# Reviewing a minibinder against a Xenorhabdus tail fiber assembly protein

The binder covers a mixed surface on the Xenorhabdus tail fiber assembly protein: an arginine-rich helix, a few strand residues, an acidic loop and a loop of uncharged residues. The 93-residue binder meets it mainly through two helices and a loop. All structures and binding outcomes here are computational predictions, not measured results.

Target sequence: MNIYIDKNGFVDYQITPVPENLDNYLVVEVDDDIDLSDKIFDVQSGRFVIDIARLVRQSEREKQHRMSLASNSIAPLQYAVELDMATNKERDSLTEWKRYCVLLNRVDCSSAPDIDWPTAPE

Starting binder: SVESRDGIYTVRFENLTLEQASDTAIYLDALIEALKGDPEIARLLEVVMRHMERVLDAAEEAGRPSISGAPKLPGSENAFIVDEYLQYAISQQ

In silico complex, binder last:
Amino acid sequence: MNIYIDKNGFVDYQITPVPENLDNYLVVEVDDDIDLSDKIFDVQSGRFVIDIARLVRQSEREKQHRMSLASNSIAPLQYAVELDMATNKERDSLTEWKRYCVLLNRVDCSSAPDIDWPTAPE
Amino acid sequence: SVESRDGIYTVRFENLTLEQASDTAIYLDALIEALKGDPEIARLLEVVMRHMERVLDAAEEAGRPSISGAPKLPGSENAFIVDEYLQYAISQQ
């Protein structure tokens, strides 16, 4: 199949439709079963290589997503504690979520894809 | 939504906040991995997801509060299936 690669090495079209202005694209023919997940085309070597910058950005978005979900779980638990309305189960749950957030905040996304994500509480 | 013109299908997402777009892309990435038993659908979803990521990256650099996009897919009824997956993913965010 024909792959259309933009000036930055990004795969823009993997199959038809053909881009309207081919002057801005490099055309590369590849096997139909190629897996270009996580790849970018390196013009210098003429090869597909792992797109580390994309993996880092993906990991940063994942970290933000996990932080947001944790905050949603923490907020009502924290209010219950502050109002002296929390059950013992709610206090224990809050402690687990806070520990998770501390570990999550320490995740270094620049080491993508080799990231050890903490396990969210139940 | 899907528009069809001359055998080219356009799958559209509109007015997503940056957080919605980021969360949708995360969902689509996991879904694409789960769909490797249907590689045509998975490839088409990957085209949509990568387009959303590029538009999101550009919006972040420009300081824009929201994104829209309309990637084009090859003529296939699979475009309607891809749109169903996309719209469901958006609705969960």
């Amino acid at each position: 199949m024909n792959i259309y690669i933009d000036k930055n090495g990004f795969v823009d079209y993997q199959i038809t439709p053909v881009p309207e202005n081919l002057d801005n694209y490099l055309v590369v023919e590849v096997d139909d079963d190629i897996d270009l997940s996580d790849k970018i085309f390196d013009v210098q070597s003429g090869r597909f290589v792992i797109d580390i910058a994309r993996l880092v950005r993906q990991s940063e978005r994942e970290k933000q997503h996990r932080m947001s979900l944790a905050s949603n779980s923490i907020a009502p638990l924290q209010y219950a504690v502050e109002l002296d309305m929390a059950t013992n189960k709610e206090r224990d749950s809050l402690t687990e979520w806070k520990r998770y957030c501390v570990l999550l905040n320490r995740v270094d996304c620049s080491s993508a894809p080799d990231i050890d994500w903490p396990t969210a509480p139940e | 939504s899907v528009e069809s013109r001359d055998g080219i299908y356009t799958v559209r997402f509109e007015n997503l906040t940056l957080e919605q777009a980021s969360d949708t892309a995360i969902y689509l990435d996991a879904l694409i991995e789960a769909l490797k038993g249907d590689p045509e659908i998975a490839r088409l979803l990957e085209v949509v997801m990568r387009h959303m990521e590029r538009v999101l990256d550009a919006a972040e650099e420009a300081g824009r509060p929201s994104i829209s996009g309309a990637p084009k897919l090859p003529g296939s009824e699979n475009a309607f299936i891809v749109d169903e997956y996309l719209q469901y993913a958006i609705s969960q965010q």

Each design alters the incumbent, the best binder so far, and is compared with it. Changes always refer to the binder, and target residues are labelled as such.

## I8R/D57A

I8, on the binder's second strand, rests against target P17, while D57, on its second helix, forms salt bridges with target R57 and R61. With I8R/D57A, the modelled binder appears to bind less tightly. It cannot be placed reliably, so its contacts are unknown. Removing an acid from two arginines is a plausible cause, but I8R may share the blame.

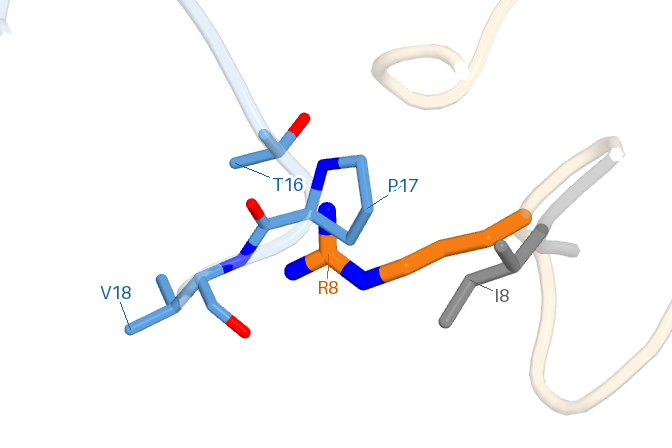
I8R overlaid on the earlier pose near target T16, P17 and V18, with the old side chain gray, the new one orange and target residues blue. Dashes in these pictures mark polar contacts in a single prediction; the description keeps to bonds found in a majority of the models.

## D29Y

D29, on the first helix, hydrogen bonds to target Q58. If D29Y is introduced, the predicted verdict is essentially no change. Tyrosine lies against target Q58, and binder K36 loses its salt bridge to target D35. The new packing may roughly offset the lost polar contacts. The starting binder remains the incumbent.

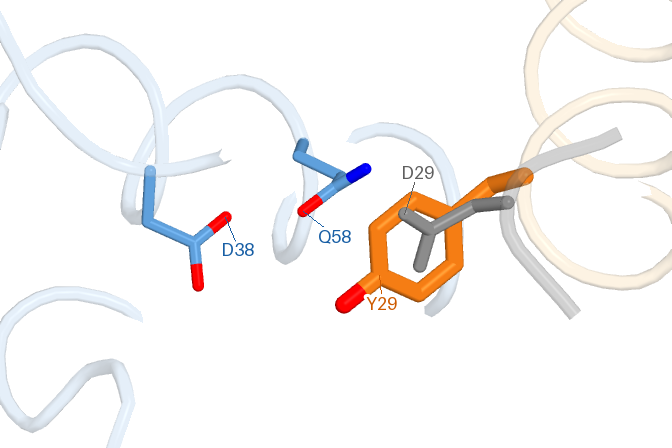
D29Y beside target D38 and Q58.

## P74N

P74 sits in a binder loop and touches target T16. After P74N, the computed affinity is higher, and the change is kept. N74 makes a backbone-to-backbone hydrogen bond with target I15 and fits against target I15, T16 and P17, although binder R54 leaves target F10. Proline has no backbone NH and restricts the chain, so asparagine probably lets the two loops pair more closely.

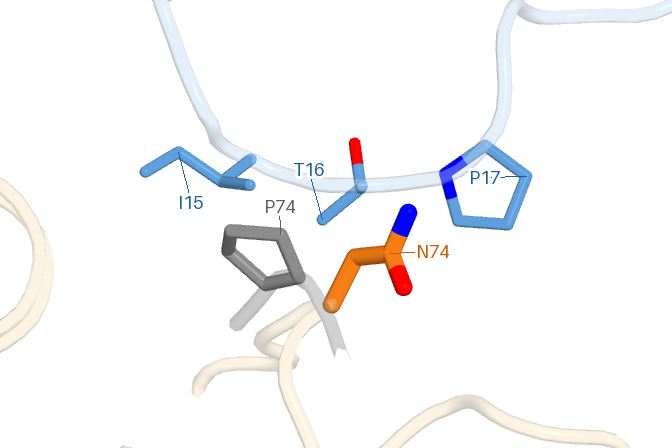
P74N beside target I15, T16 and P17.

## I26V/P39R

I26, on the first helix, lies against target R61, E62 and H65, whereas P39, on the second, has no lasting target contact. I26V/P39R is expected to strengthen the complex, and both changes carry forward. V26 keeps the same neighbours, and R39 finds no steady partner. Binder D23 gains packing against target H65, while binder R50 and E60 lose bonds to target K39 and R61, respectively. These contacts do not clearly explain the gain, and neither change is isolated.

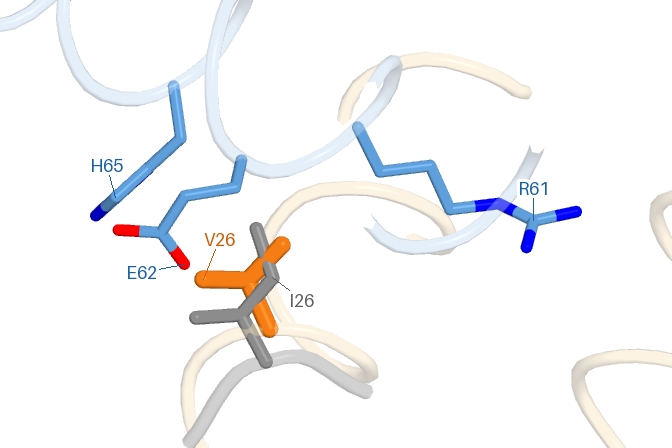
I26V among target R61, E62 and H65.

## E46R/D57M

On the second helix, E46 touches target S37 and D57 pairs with target R57 and R61. With E46R/D57M, the modelled binder appears to bind far less tightly, and no dependable arrangement of the complex emerges. Losing two acids and adding a positive charge near an arginine-rich surface probably spoils the charge match, though the two effects cannot be separated.

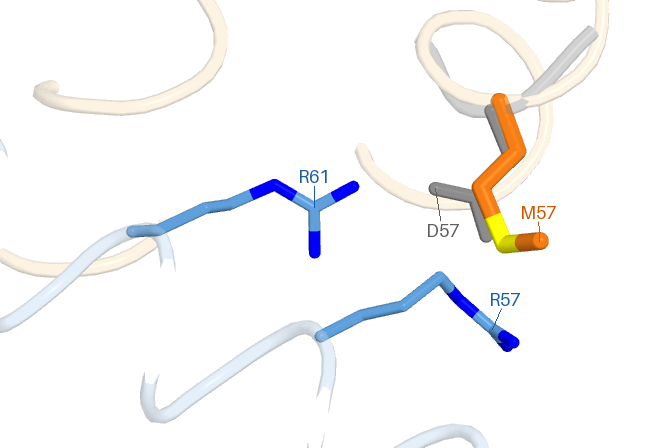
D57M overlaid on the earlier pose near target R57 and R61.

## I32R

I32, on the first helix, makes no consistent contact with the target. If I32R is introduced, the predicted verdict is improvement, giving a new incumbent. R32 only grazes target S37. Elsewhere, binder E46 gains a salt bridge to target R54, binder R43 reaches target M1, and binder R50 bonds to the backbone of target L36, while binder D29 loses its bond to target Q58. The benefit may therefore be indirect.

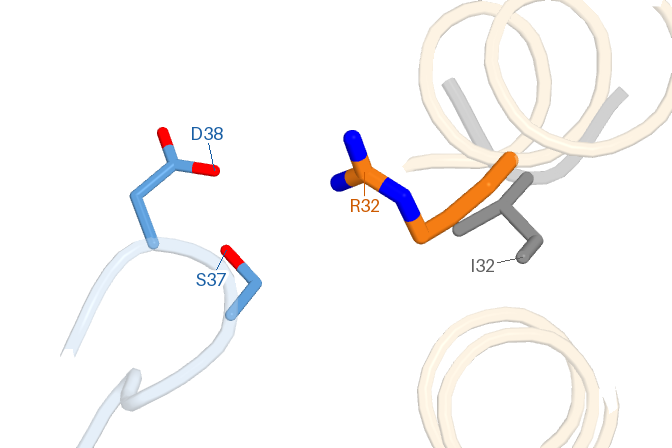
I32R near target S37 and D38.

## E19K/D29R

E19 and D29, both on the first helix, lightly brush target S68 and Q58, respectively. After E19K/D29R, the predicted affinity is higher, and both changes are kept. K19 hydrogen bonds to target S68, and R29 both bonds to and lies along target Q58. Binder R32 now forms a salt bridge with target D38, despite approaching target R54. Long hydrogen-bond donors seem to reach these polar partners well, but neither change can take the credit alone.

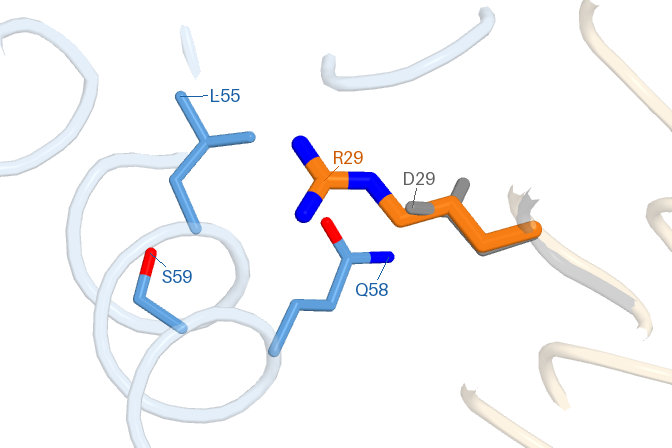
D29R beside target L55, Q58 and S59.

## V26S/V47L

V26 sits against target R61, E62 and H65, and V47, on the second helix, against target I15 and T16. V26S/V47L is expected to weaken the complex. S26 still touches target H65 but trades its other packing for hydrogen bonds to the backbone of target R61 and E62. L47 keeps valine's partners. Serine may supply too little nonpolar surface, or leucine may fit less well.

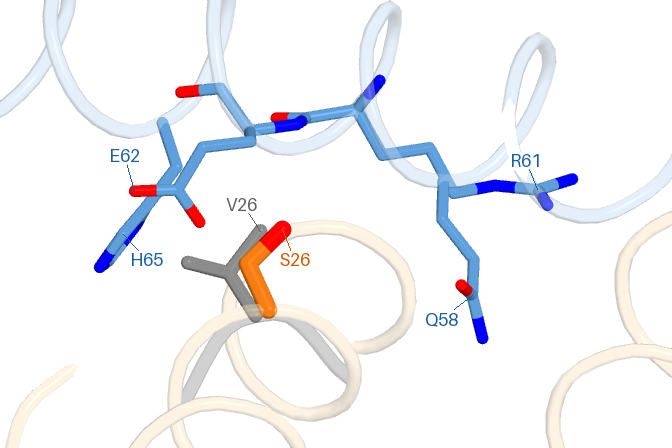
V26S among target Q58, R61, E62 and H65.

## R50I

R50, on the second helix, hydrogen bonds to the backbone of target L36 and K39 and leans on target R54 despite their shared charge. With R50I, the binder is predicted to hold less tightly. Isoleucine still touches target R54, but the hydrogen bonds vanish, and binder R43 and N74 also lose contacts. Arginine's bonds apparently outweigh the repulsion it brings.

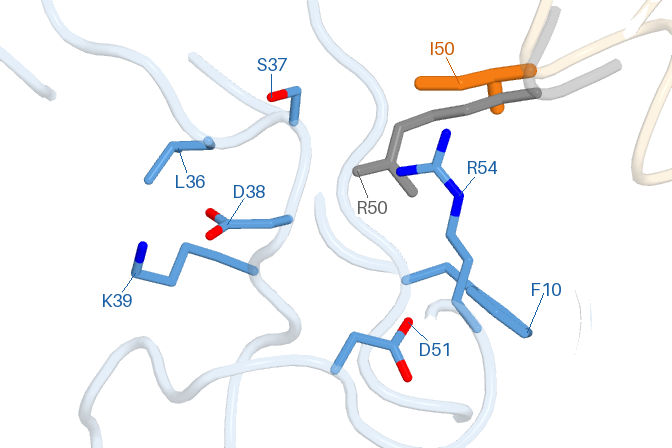
R50I near target L36, K39 and R54.

## R39N/R50Y

In the incumbent, R39 touches target D33, and R50 holds the backbone of target L36 and K39. If R39N/R50Y is introduced, the computed verdict is impairment. N39 has no stable partner, and Y50 lies against target F10 and R54 without the backbone bonds. As with R50I, packing seems a poor substitute for those bonds, although R39N may contribute.

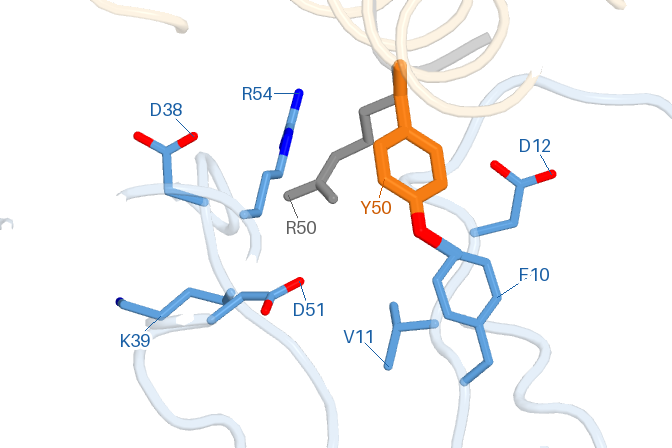
R50Y near target F10, K39 and R54.

## M49W

M49, on the second helix, makes glancing contact with target R54 and Q58. After M49W, the modelled affinity is lower. Tryptophan merely skims target Q58. Binder R29 exchanges its bond to target Q58 for a salt bridge to target E62, and binder R32 switches from target D38 to D35. The bulky ring may disturb its neighbours while adding little itself.

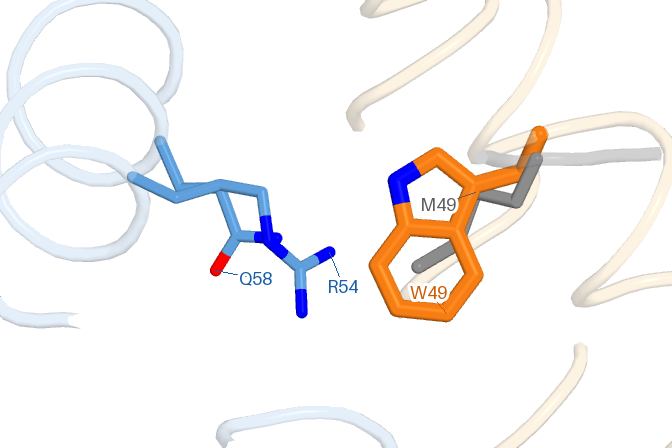
M49W beside target R54 and Q58.

## R43K

R43, on the second helix, touches target M1 and I15 and bonds to the backbone of target D32 and I34. R43K is expected to leave the complex about as stable, so the incumbent stands. Lysine retains only the bond to target D32, but binder R39 gains one to the backbone of target D33, which may compensate.

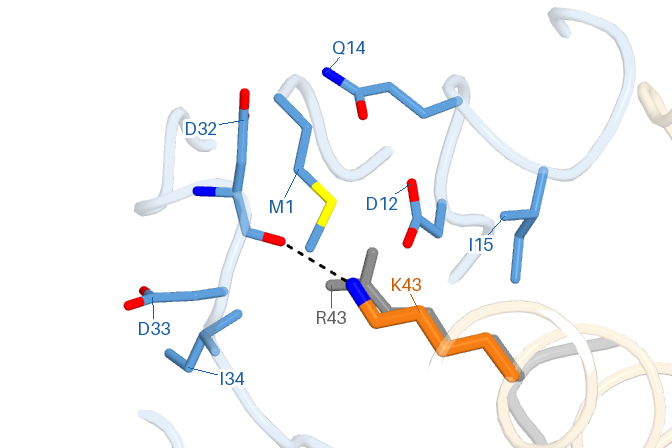
R43K near target M1, I15, D32 and I34.

## E46D/L56D

On the second helix, E46 forms a salt bridge with target R54, and L56 rests on target R61. With E46D/L56D, predicted binding is far weaker, and the binder has no trustworthy placement. The shorter D46 may fall short of its partner, while D56 removes nonpolar surface and crowds another acid beside binder D57. Either could dominate.

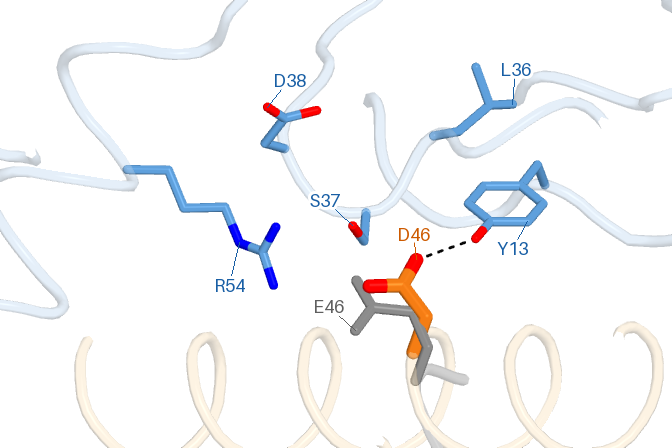
E46D near target S37, D38 and R54.

## N74E

In the incumbent, N74 bonds to the backbone of target Y13, I15 and T16 and nestles against that loop. If N74E is introduced, the prediction is impaired binding. Glutamate bonds to and touches only target T16, and binder L44, V47 and K72 lose contacts with the same loop. Simply replacing proline seems insufficient, and asparagine's short, neutral amide probably matters too.

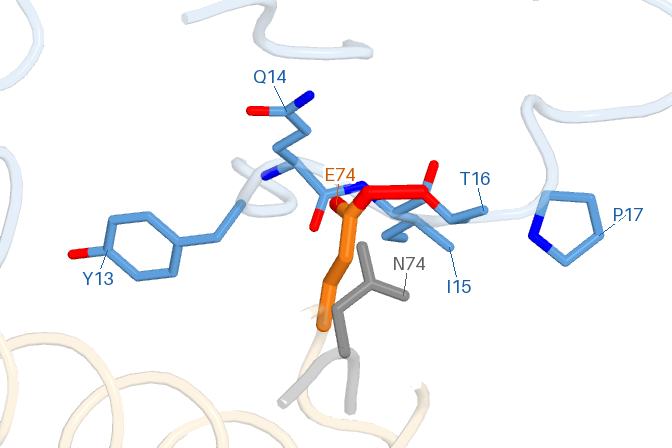
N74E along target Y13 to P17.

## E46Y

E46 pairs its charge with target R54. After E46Y, the computed affinity is lower. Tyrosine touches target D12 and S37 and hydrogen bonds to target R54 and the S37 backbone. However, the salt bridge is gone, as are the links from binder R32 to target D38 and from binder R50 to target L36. That network is probably worth more than the ring's added contacts.

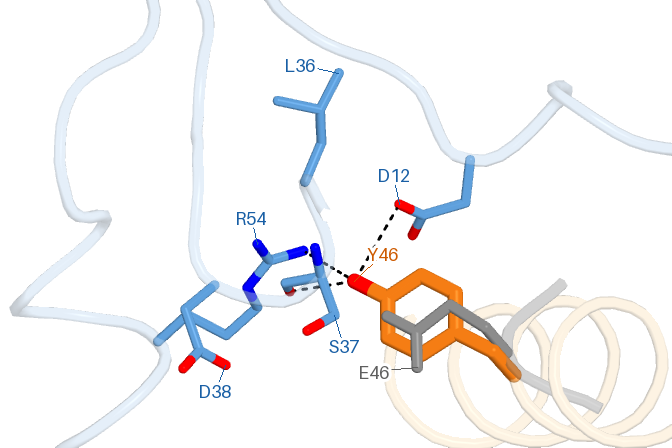
E46Y near target D12, S37 and R54.

## R32H/R50Q

R32 pairs with target D38, and R50 bonds to the backbone of target L36 and K39, both close to target R54. R32H/R50Q is expected to weaken the complex. H32 scarcely reaches target S37, and Q50 only rests against target R54. Easing the repulsion apparently fails to repay the lost bonds, though each change's share is unknown.

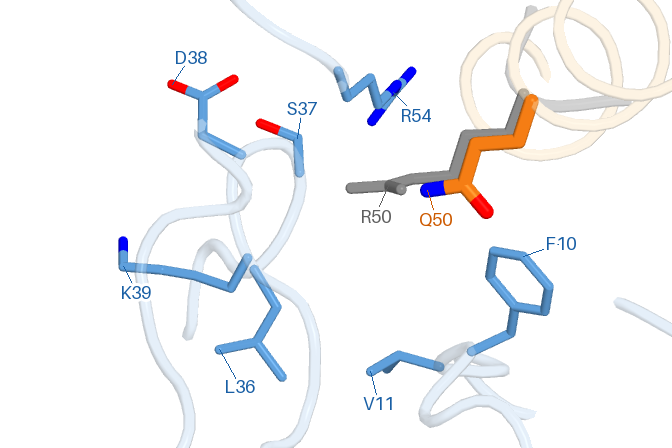
R50Q near target L36, K39 and R54.

## E19K/I26V/D29R/I32R/P39R/P74N

The best design overall carries these six changes and is predicted to bind far better than the starting binder, with a confidently modelled interface.

Final binder: SVESRDGIYTVRFENLTLKQASDTAVYLRALREALKGDREIARLLEVVMRHMERVLDAAEEAGRPSISGAPKLNGSENAFIVDEYLQYAISQQ

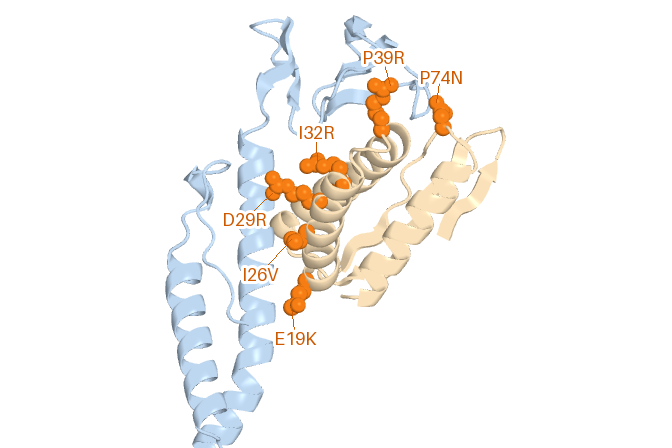
The final complex, with the target pale blue, the binder pale orange and side chains that differ from the start as orange spheres.

Along the target helix, the predictions favor acids at binder positions 46, 53, 57 and 60, facing target R54, R57 and R61, with nonpolar V26 and L56 against target R61. Binder K19 and R29, tested as a pair, offer hydrogen bonds to target S68 and Q58.

Around the target's acidic loop, they favor long, basic binder side chains: R32 for target D38, R50 for the backbone, and arginine or lysine at 43. At the uncharged loop, they prefer binder N74 to either proline or glutamate.

The predictions argue against tyrosine at binder position 46, tryptophan at 49, and replacing R50 merely to separate like charges. The largest predicted losses come from changing binder E46 together with L56 or D57, so that face of the second helix is best preserved.